# Single edits to a minibinder against a Clostridiales dUTP diphosphatase

Target, dUTP diphosphatase from a Clostridiales bacterium: MRKFEVVKNEFLKYGVDPKDLKKPYRATKHAVCYDCFSPIDITIAPESTELVFINFKAYCNSDEGYILASTSGLGKKGIILANGIGIIESDYADNETNDGNIGFLLHNLNKTPYEVKAGDKIGQIFFFKFLTVDDDVESQTIRKGGFGSTDKK

Starting design, a 93-residue minibinder: GVLFTARIIVDGEEYLLTQYDEGFYMASLISDKDTYVIFRVDEDYNVTLITARLGNKGRLYFSKGKLSSDLSEENIEKVARILEEALKVIKAR

Modelled complex:
């Protein structure tokens, strides 16, 4: 099953009303990606990085993940993802640290501040199925936390 | 981009005050680029805070016109002092 869901109230960032959040959606019939939107006004200082949470989590199957990517529109404006792309596993959803709250690491390449308004597109998501090697051995490690908690190796 | 710069001192630390457009400024700590205040100043010298970040101590931001903060009261007062010193320089021009 794949879906977007507002994070639990205790994990909402920015004190926003969940009813005001803009759910990720595909802009056109054949779009690959779901557009994601800022819940807040925030200004990114020149040559600086800001982490913006969308207050949604995404569920997918255990043989699936999803990628966080920038958009061509943001790229034209000099805004990139600081980590290039985000690769998110199915067990990020419902994690005990942030409930799977999706965050975009926006980096402003410009020498002037960049203004993000609430409701602006800040990135996009697409889902994928992944393969494993033939002699794969299932790890016994269980995810406890959120953002970056399993990437120390 | 940059229309004007000046150096200001706040709590013994040196900040760079930068103007990007009419009434549009940033005061940034020279020793820590993640500490800054971005604000507007109108023709009557009224200050409107846009955003602030004090390194890893937190930030001020807006959602639908509501001010939110994860800064302590002491750090909110520091943002106010940065704005005060910046405004003194802006008025002196």
């Amino acid at each position: 099953m794949r879906k977007f869901e507002v994070v639990k109230n205790e994990f909402l960032k920015y004190g926003v009303d969940p009813k005001d959040l803009k759910k990720p959606y595909r802009a056109t019939k054949h779009a690959v990606c779901y557009d994601c939107f800022s819940p807040i006004d925030i200004t990114i200082a020149p040559e600086s990085t800001e982490l913006v949470f969308i207050n949604f989590k995404a569920y997918c199957n255990s043989d699936e993940g999803y990628i966080l990517a920038s958009t061509s529109g943001l790229g034209k404006k000099g805004i990139i993802l600081a980590n290039g792309i985000g690769i998110i596993e199915s067990d990020y959803a419902d994690n005990e640290t942030n409930d799977g709250n999706i965050g975009f690491l926006l980096h402003n390449l410009n020498k002037t501040p960049y203004e993000v308004k609430a409701g602006d597109k800040i990135g996009q998501i697409f889902f994928f199925k992944f393969l494993t090697v033939d002699d794969d051995v299932e790890s016994q490690t269980i995810r406890k936390g959120g953002f970056g908690s399993t990437d120390k190796k | 981009g940059v229309l004007f710069t000046a150096r200001i001192i706040v709590d013994g630390e040196e900040y760079l005050l930068t103007q990007y457009d009419e009434g549009f400024y940033m005061a940034s700590l020279i020793s820590d680029k993640d500490t800054y205040v971005i604000f507007r100043v109108d023709e009557d010298y009224n200050v409107t805070l846009i955003t602030a970040r004090l390194g890893n101590k937190g930030r001020l931001y807006f959602s639908k016109g509501k001010l939110s903060s994860d800064l302590s009261e002491e750090n909110i007062e520091k943002v106010a002092r940065i704005l005060e010193e910046a405004l003194k320089v802006i008025k002196a021009r």

The site combines target strand residues, including T43, E50 and E115, with loops carrying Y14, I40, A45, P46, T112 and P113. The binder faces it with a series of strands. Binder Y20, F24 and M26 lie against the target prolines, Y36 and I38 against target A45, and Y61 and S63 against target Y14 and I40, respectively. Binder R40 and R59 form salt bridges with target E115 and E50.

Nothing here has been assayed: all structures and effects on binding are model predictions. Each candidate carries an edit to the running best, which is initially the starting design.

## 1. Candidate F24L

Binder F24, on strand 3, rests against target P113. With leucine in its place, the predicted effect is neutral, and the edit is not kept. L24 finds no lasting partner and binder S63 leaves target I40, while binder T51 comes to rest on target T43. The phenylalanine contact appears dispensable, perhaps because the new packing offsets its loss.

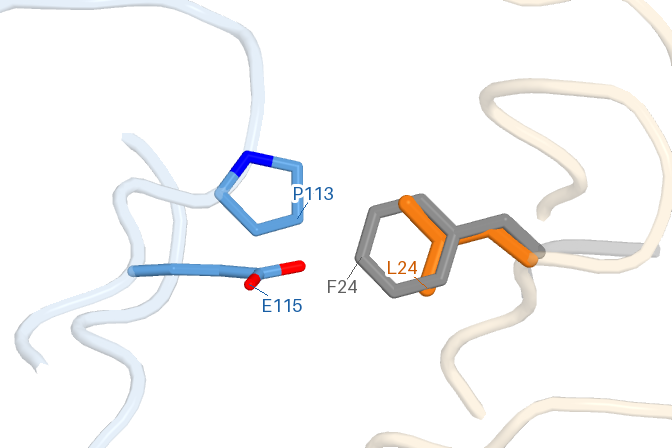
Close-up of F24L, with the old side chain in gray, the new one in orange, and target P113 and E115 in blue. The close-ups each come from a single predicted structure, whose polar contacts are dashed; a bond that most other predictions lack is treated as absent in the text.

## 2. Candidate F62V

The edit shrinks binder F62, a strand 6 residue that only grazes target D41. The predicted effect is negative, and the candidate has no reliable docked position. So marginal a contact hardly explains this. The large ring may instead support the binder's own fold, between the interface residues Y61 and S63.

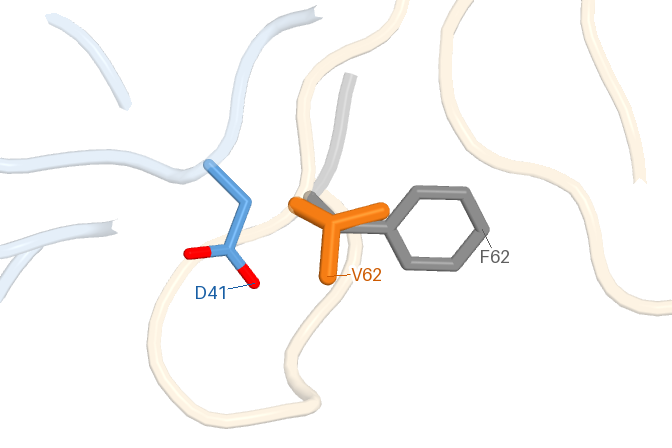
Position 62 in F62V, shown with target D41.

## 3. Candidate Y20W

On strand 2, binder Y20 lies against target T112 and P113, and the edit enlarges its ring to an indole. Here the predicted effect is negative, with no well-defined complex. Aromatic rings often stack favorably on proline, but tryptophan may be too broad for the space beside this loop.

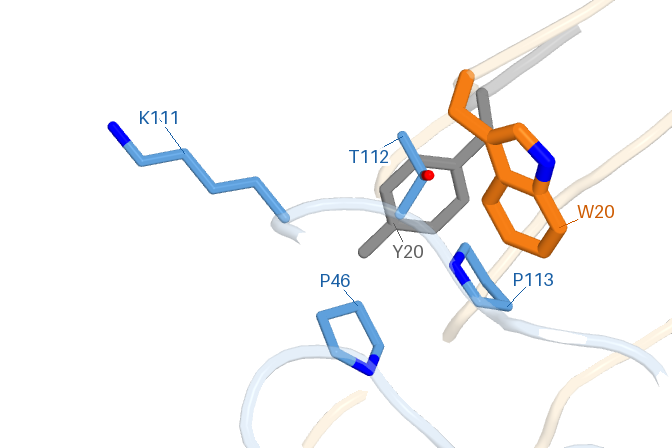
Y20W laid onto the earlier design's pose, with target P46, K111, T112 and P113.

## 4. Candidate K64T

Binder K64 sits in the loop after strand 6 and has no persistent contact with the target. Threonine there has a negative predicted effect, leaving the binder's placement uncertain. The contacts offer no explanation. Possibly the positive charge helps near an acidic surface, or a β-branched residue suits the loop poorly.

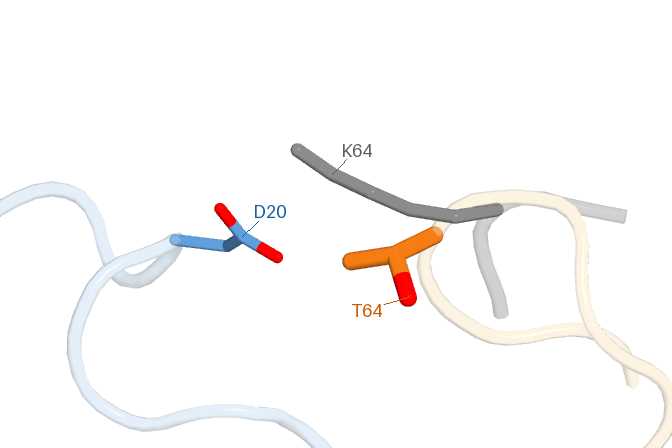
The K64T edit, drawn with target D20.

## 5. Candidate R59G

This edit removes the side chain of binder R59, on strand 6, which forms a salt bridge with target E50. The predicted effect is neutral, so the running best stands. G59 makes no stable contact, but binder T51 and S68 gain hydrogen bonds to the backbone of target T43 and Y14, respectively. The salt bridge seems replaceable, as solvent-exposed ion pairs often are.

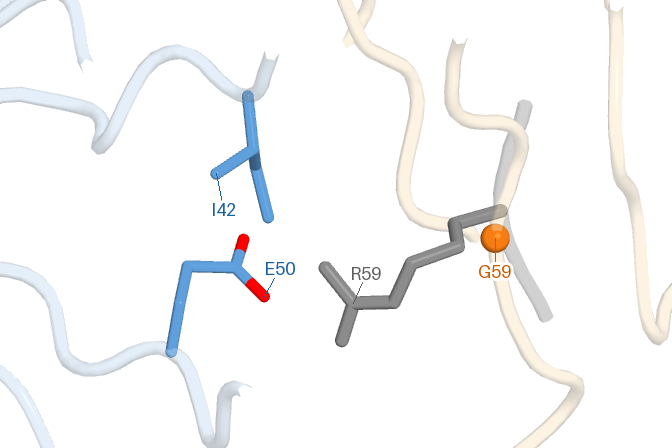
Close-up of R59G beside target I42 and E50.

## 6. Candidate Y20M

Methionine replaces binder Y20, the ring that covers target T112 and P113. The predicted effect is negative, and the candidate cannot be placed with confidence. Methionine is hydrophobic but flexible and lacks a flat face. Taken with Y20W, this suggests that the loop selects for shape as well as nonpolar character.

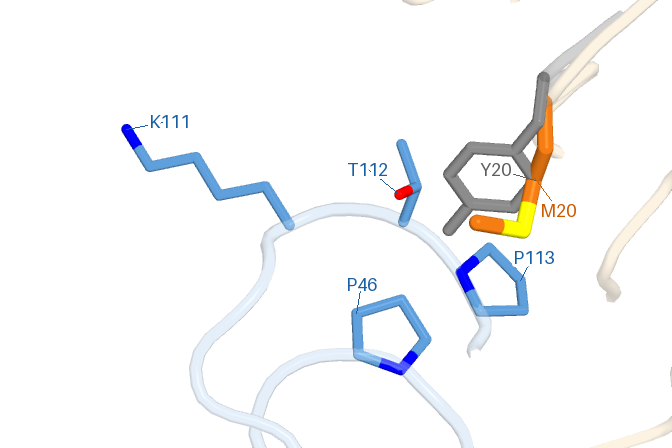
Y20M overlaid on the earlier design's pose, near target P46, K111, T112 and P113.

## 7. Candidate R59E

The edit reverses the charge of binder R59, the partner of target E50. Its predicted effect is negative, and no dependable binding geometry emerges. Since glycine is tolerated here, loss of the salt bridge alone is an unlikely cause. Repulsion between the new carboxylate and target E50 would fit both results.

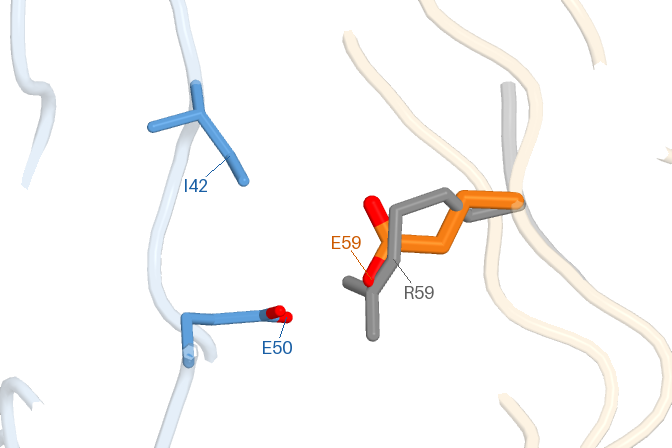
R59E superimposed on the earlier design's pose, with target I42 and E50.

## 8. Candidate K33N

Binder K33, in a loop, makes only glancing contact with target E47. For the shorter, uncharged asparagine the predicted effect is negative, and the docking is unresolved. The old contact is too faint to account for this, although attraction between lysine and glutamate can act without close packing.

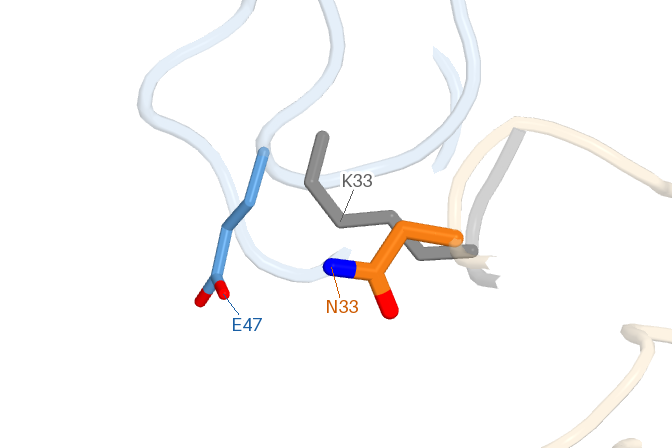
The K33N edit and nearby target E47.

## 9. Candidate M26F

Binder M26 extends from strand 3 onto target P46. Exchanging it for phenylalanine gives a negative predicted effect, with no convincing arrangement of the two chains. Methionine can bend around a proline, whereas a rigid ring may crowd this loop or the neighboring binder side chains.

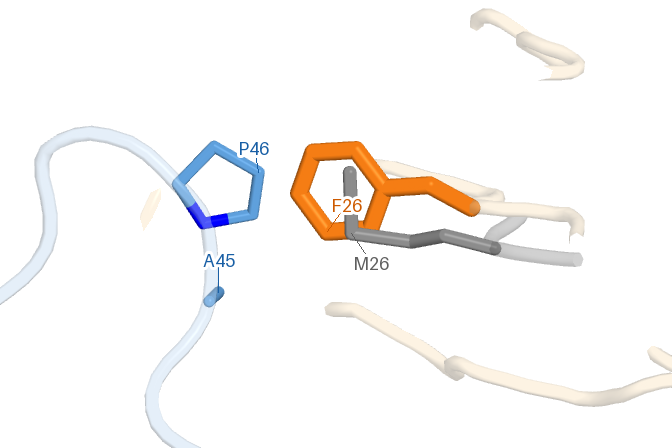
Position 26 in M26F, with target A45 and P46.

## 10. Candidate L16E

The edit puts a charge at binder L16, a strand 2 residue with no sustained target contact. The predicted effect is positive, and L16E becomes the running best. E16 also stays clear of the target, so direct contacts do not explain the gain. A polar residue may simply suit this part of the binder better, or shift its overall charge favorably.

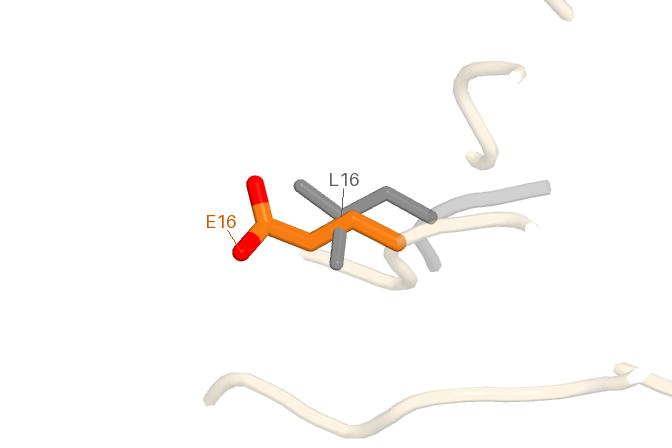
Close-up of L16E, with no target residue near enough to draw.

## 11. Candidate R93Q

Glutamine replaces R93, the binder's C-terminal residue, which does not engage the target. The predicted effect is neutral, and arginine is retained. Q93 is likewise free of lasting contacts, consistent with a terminus that contributes little to the interface.

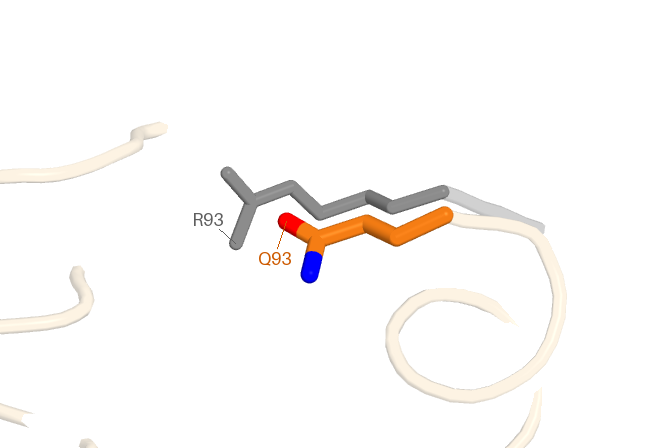
Close-up of R93Q, with no target residue within drawing range.

## 12. Candidate S63M

In the running best, binder S63 on strand 6 hydrogen-bonds to the backbone of target D41. With methionine, the predicted effect is negative and the binding mode is uncertain. The edit removes a hydroxyl and adds length where the chains approach closely, so lost hydrogen bonding and crowding are both plausible causes.

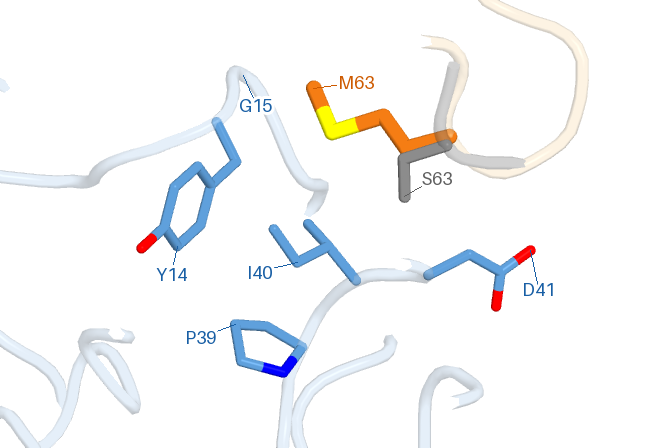
S63M among target Y14, G15, P39, I40 and D41.

## 13. Candidate Y61E

Binder Y61, also on strand 6, now only brushes target Y14 and I40. The predicted effect of glutamate is negative, with no trustworthy model of the complex. Light as the old contacts are, the edit brings a carboxylate toward a largely nonpolar patch flanked by the target's acidic D41 and E50, probably a poor match.

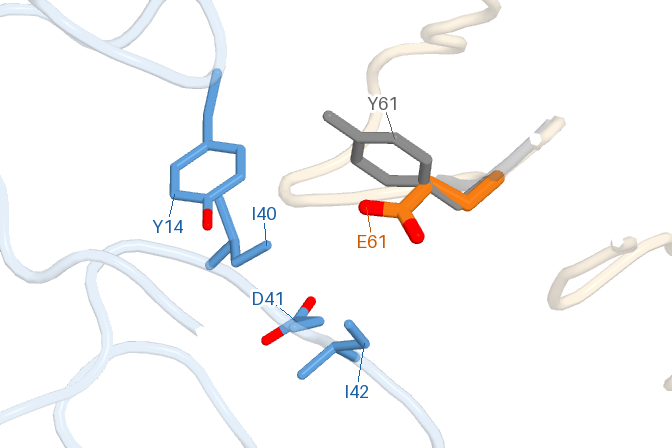
Y61E laid onto the earlier design's pose, with target Y14, I40, D41 and I42.

## 14. Candidate L49K

Binder L49, on strand 5, has no consistent partner on the target, and the edit makes it a lysine. The predicted effect is positive and large, making L16E/L49K the running best. K49 lies against target D41 and forms a salt bridge with target E115. Binder F24 and T51 now pack against target T43, and T51 also hydrogen-bonds to its backbone, while binder Y36 loses a hydrogen bond to target E50. Lysine likely supplies the reach and charge that leucine lacks between these acidic residues, helping the surrounding strands settle.

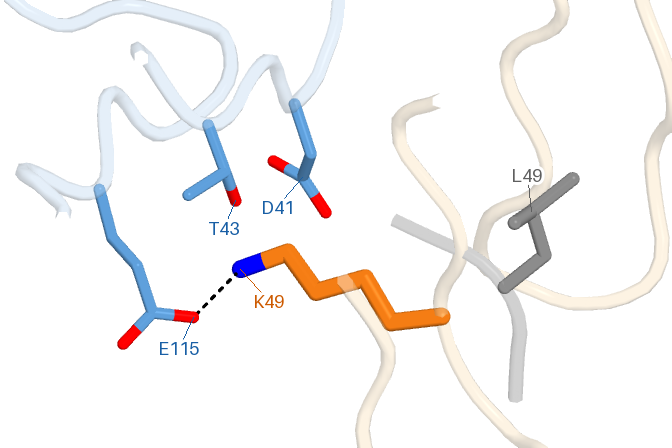
L49K with the old binder laid onto the new pose, showing target D41, T43 and E115.

## 15. Candidate Y20F

This edit removes the hydroxyl from binder Y20, which still rests on target T112 and P113. A neutral predicted effect leaves the running best unchanged. F20 keeps the same partners, although binder F24 slips off target T43. Set beside the tryptophan and methionine results, this suggests that the six-membered ring matters and the hydroxyl is optional.

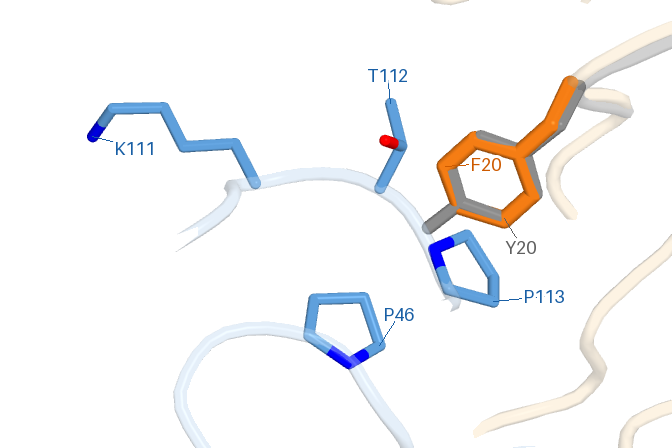
Y20F next to target P46, K111, T112 and P113.

## 16. Candidate Y61R

In the running best, binder Y61 packs against target Y14, I40 and I42 and hydrogen-bonds to target E50. Arginine in its place has a negative predicted effect. R61 keeps the isoleucine contacts and bonds to the backbone of target D41, but gives up target Y14 and E50. Binder Y36 regains its bond to target E50, while binder F24 and S68 lose their packing on target T43 and Y14, respectively. Since both charges fare worse than tyrosine, the patch probably prefers an uncharged ring.

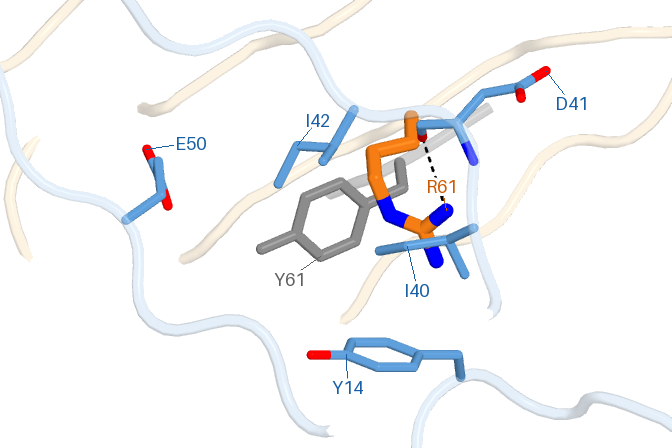
Y61R surrounded by target Y14, I40, D41, I42 and E50.

## 17. Candidate K66I

Binder K66, on strand 7, skims target G15. For isoleucine the predicted effect is neutral, and the edit is not carried forward. I66 makes only faint contact with target Y14 and G15, and binder I38 loses its packing on target P113. The position seems too peripheral for added hydrophobicity to help.

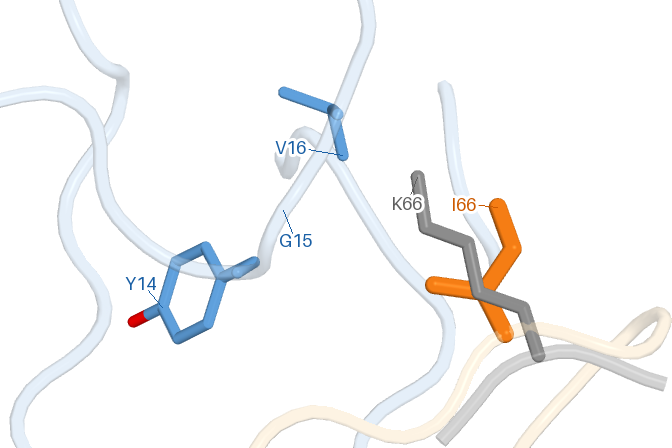
The K66I edit beside target Y14, G15 and V16.

## Overall best design

The overall best is L16E/L49K: GVLFTARIIVDGEEYELTQYDEGFYMASLISDKDTYVIFRVDEDYNVTKITARLGNKGRLYFSKGKLSSDLSEENIEKVARILEEALKVIKAR

Its predicted effect relative to the starting design is strongly positive, and its interface is modelled with confidence.

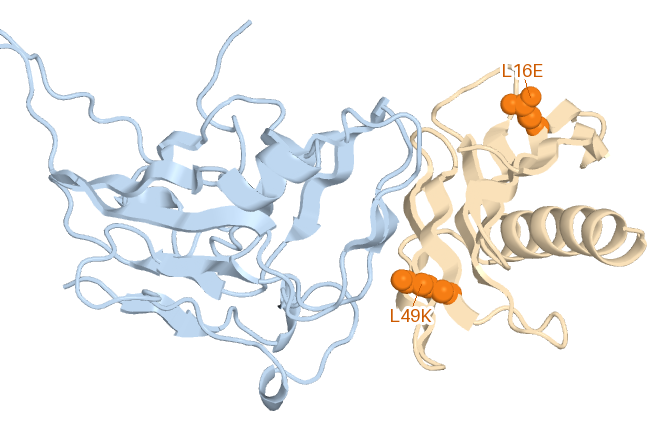
The whole final complex, with the target in pale blue, the binder in pale orange and the side chains that differ from the start as orange spheres.

## What the target wants from a binder

The predictions favor positive charge facing the target's acidic residues. Lysine at binder position 49 gives the large gain, joining binder R40 at target E115, and binder K64 pairs with target D41 in the final model. Binder R59 pairs with target E50, though glycine does about as well.

Nonpolar contacts appear to depend on shape. The predictions favor tyrosine or phenylalanine at binder position 20 against target T112 and P113, methionine at 26 against target P46, and tyrosine at 61 across target Y14, I40 and I42. Binder F24, Y36 and I38 complete the packing around target T43, A45 and P113.

Small hydroxyl residues supply close hydrogen bonds: binder T51 to target T43, binder S63 to target D41, and binder S68 to target Y14. Of these, only S63 is probed by an edit. Away from the interface, glutamate is favored over leucine at binder position 16, for reasons that remain unclear.

On the binder, the predictions argue against an acid at 59, glutamate or arginine at 61, tryptophan or methionine at 20, and added bulk at 26 or 63. They also favor keeping K33, F62 and K64, whose replacements are unfavorable despite little or no target contact in the starting design.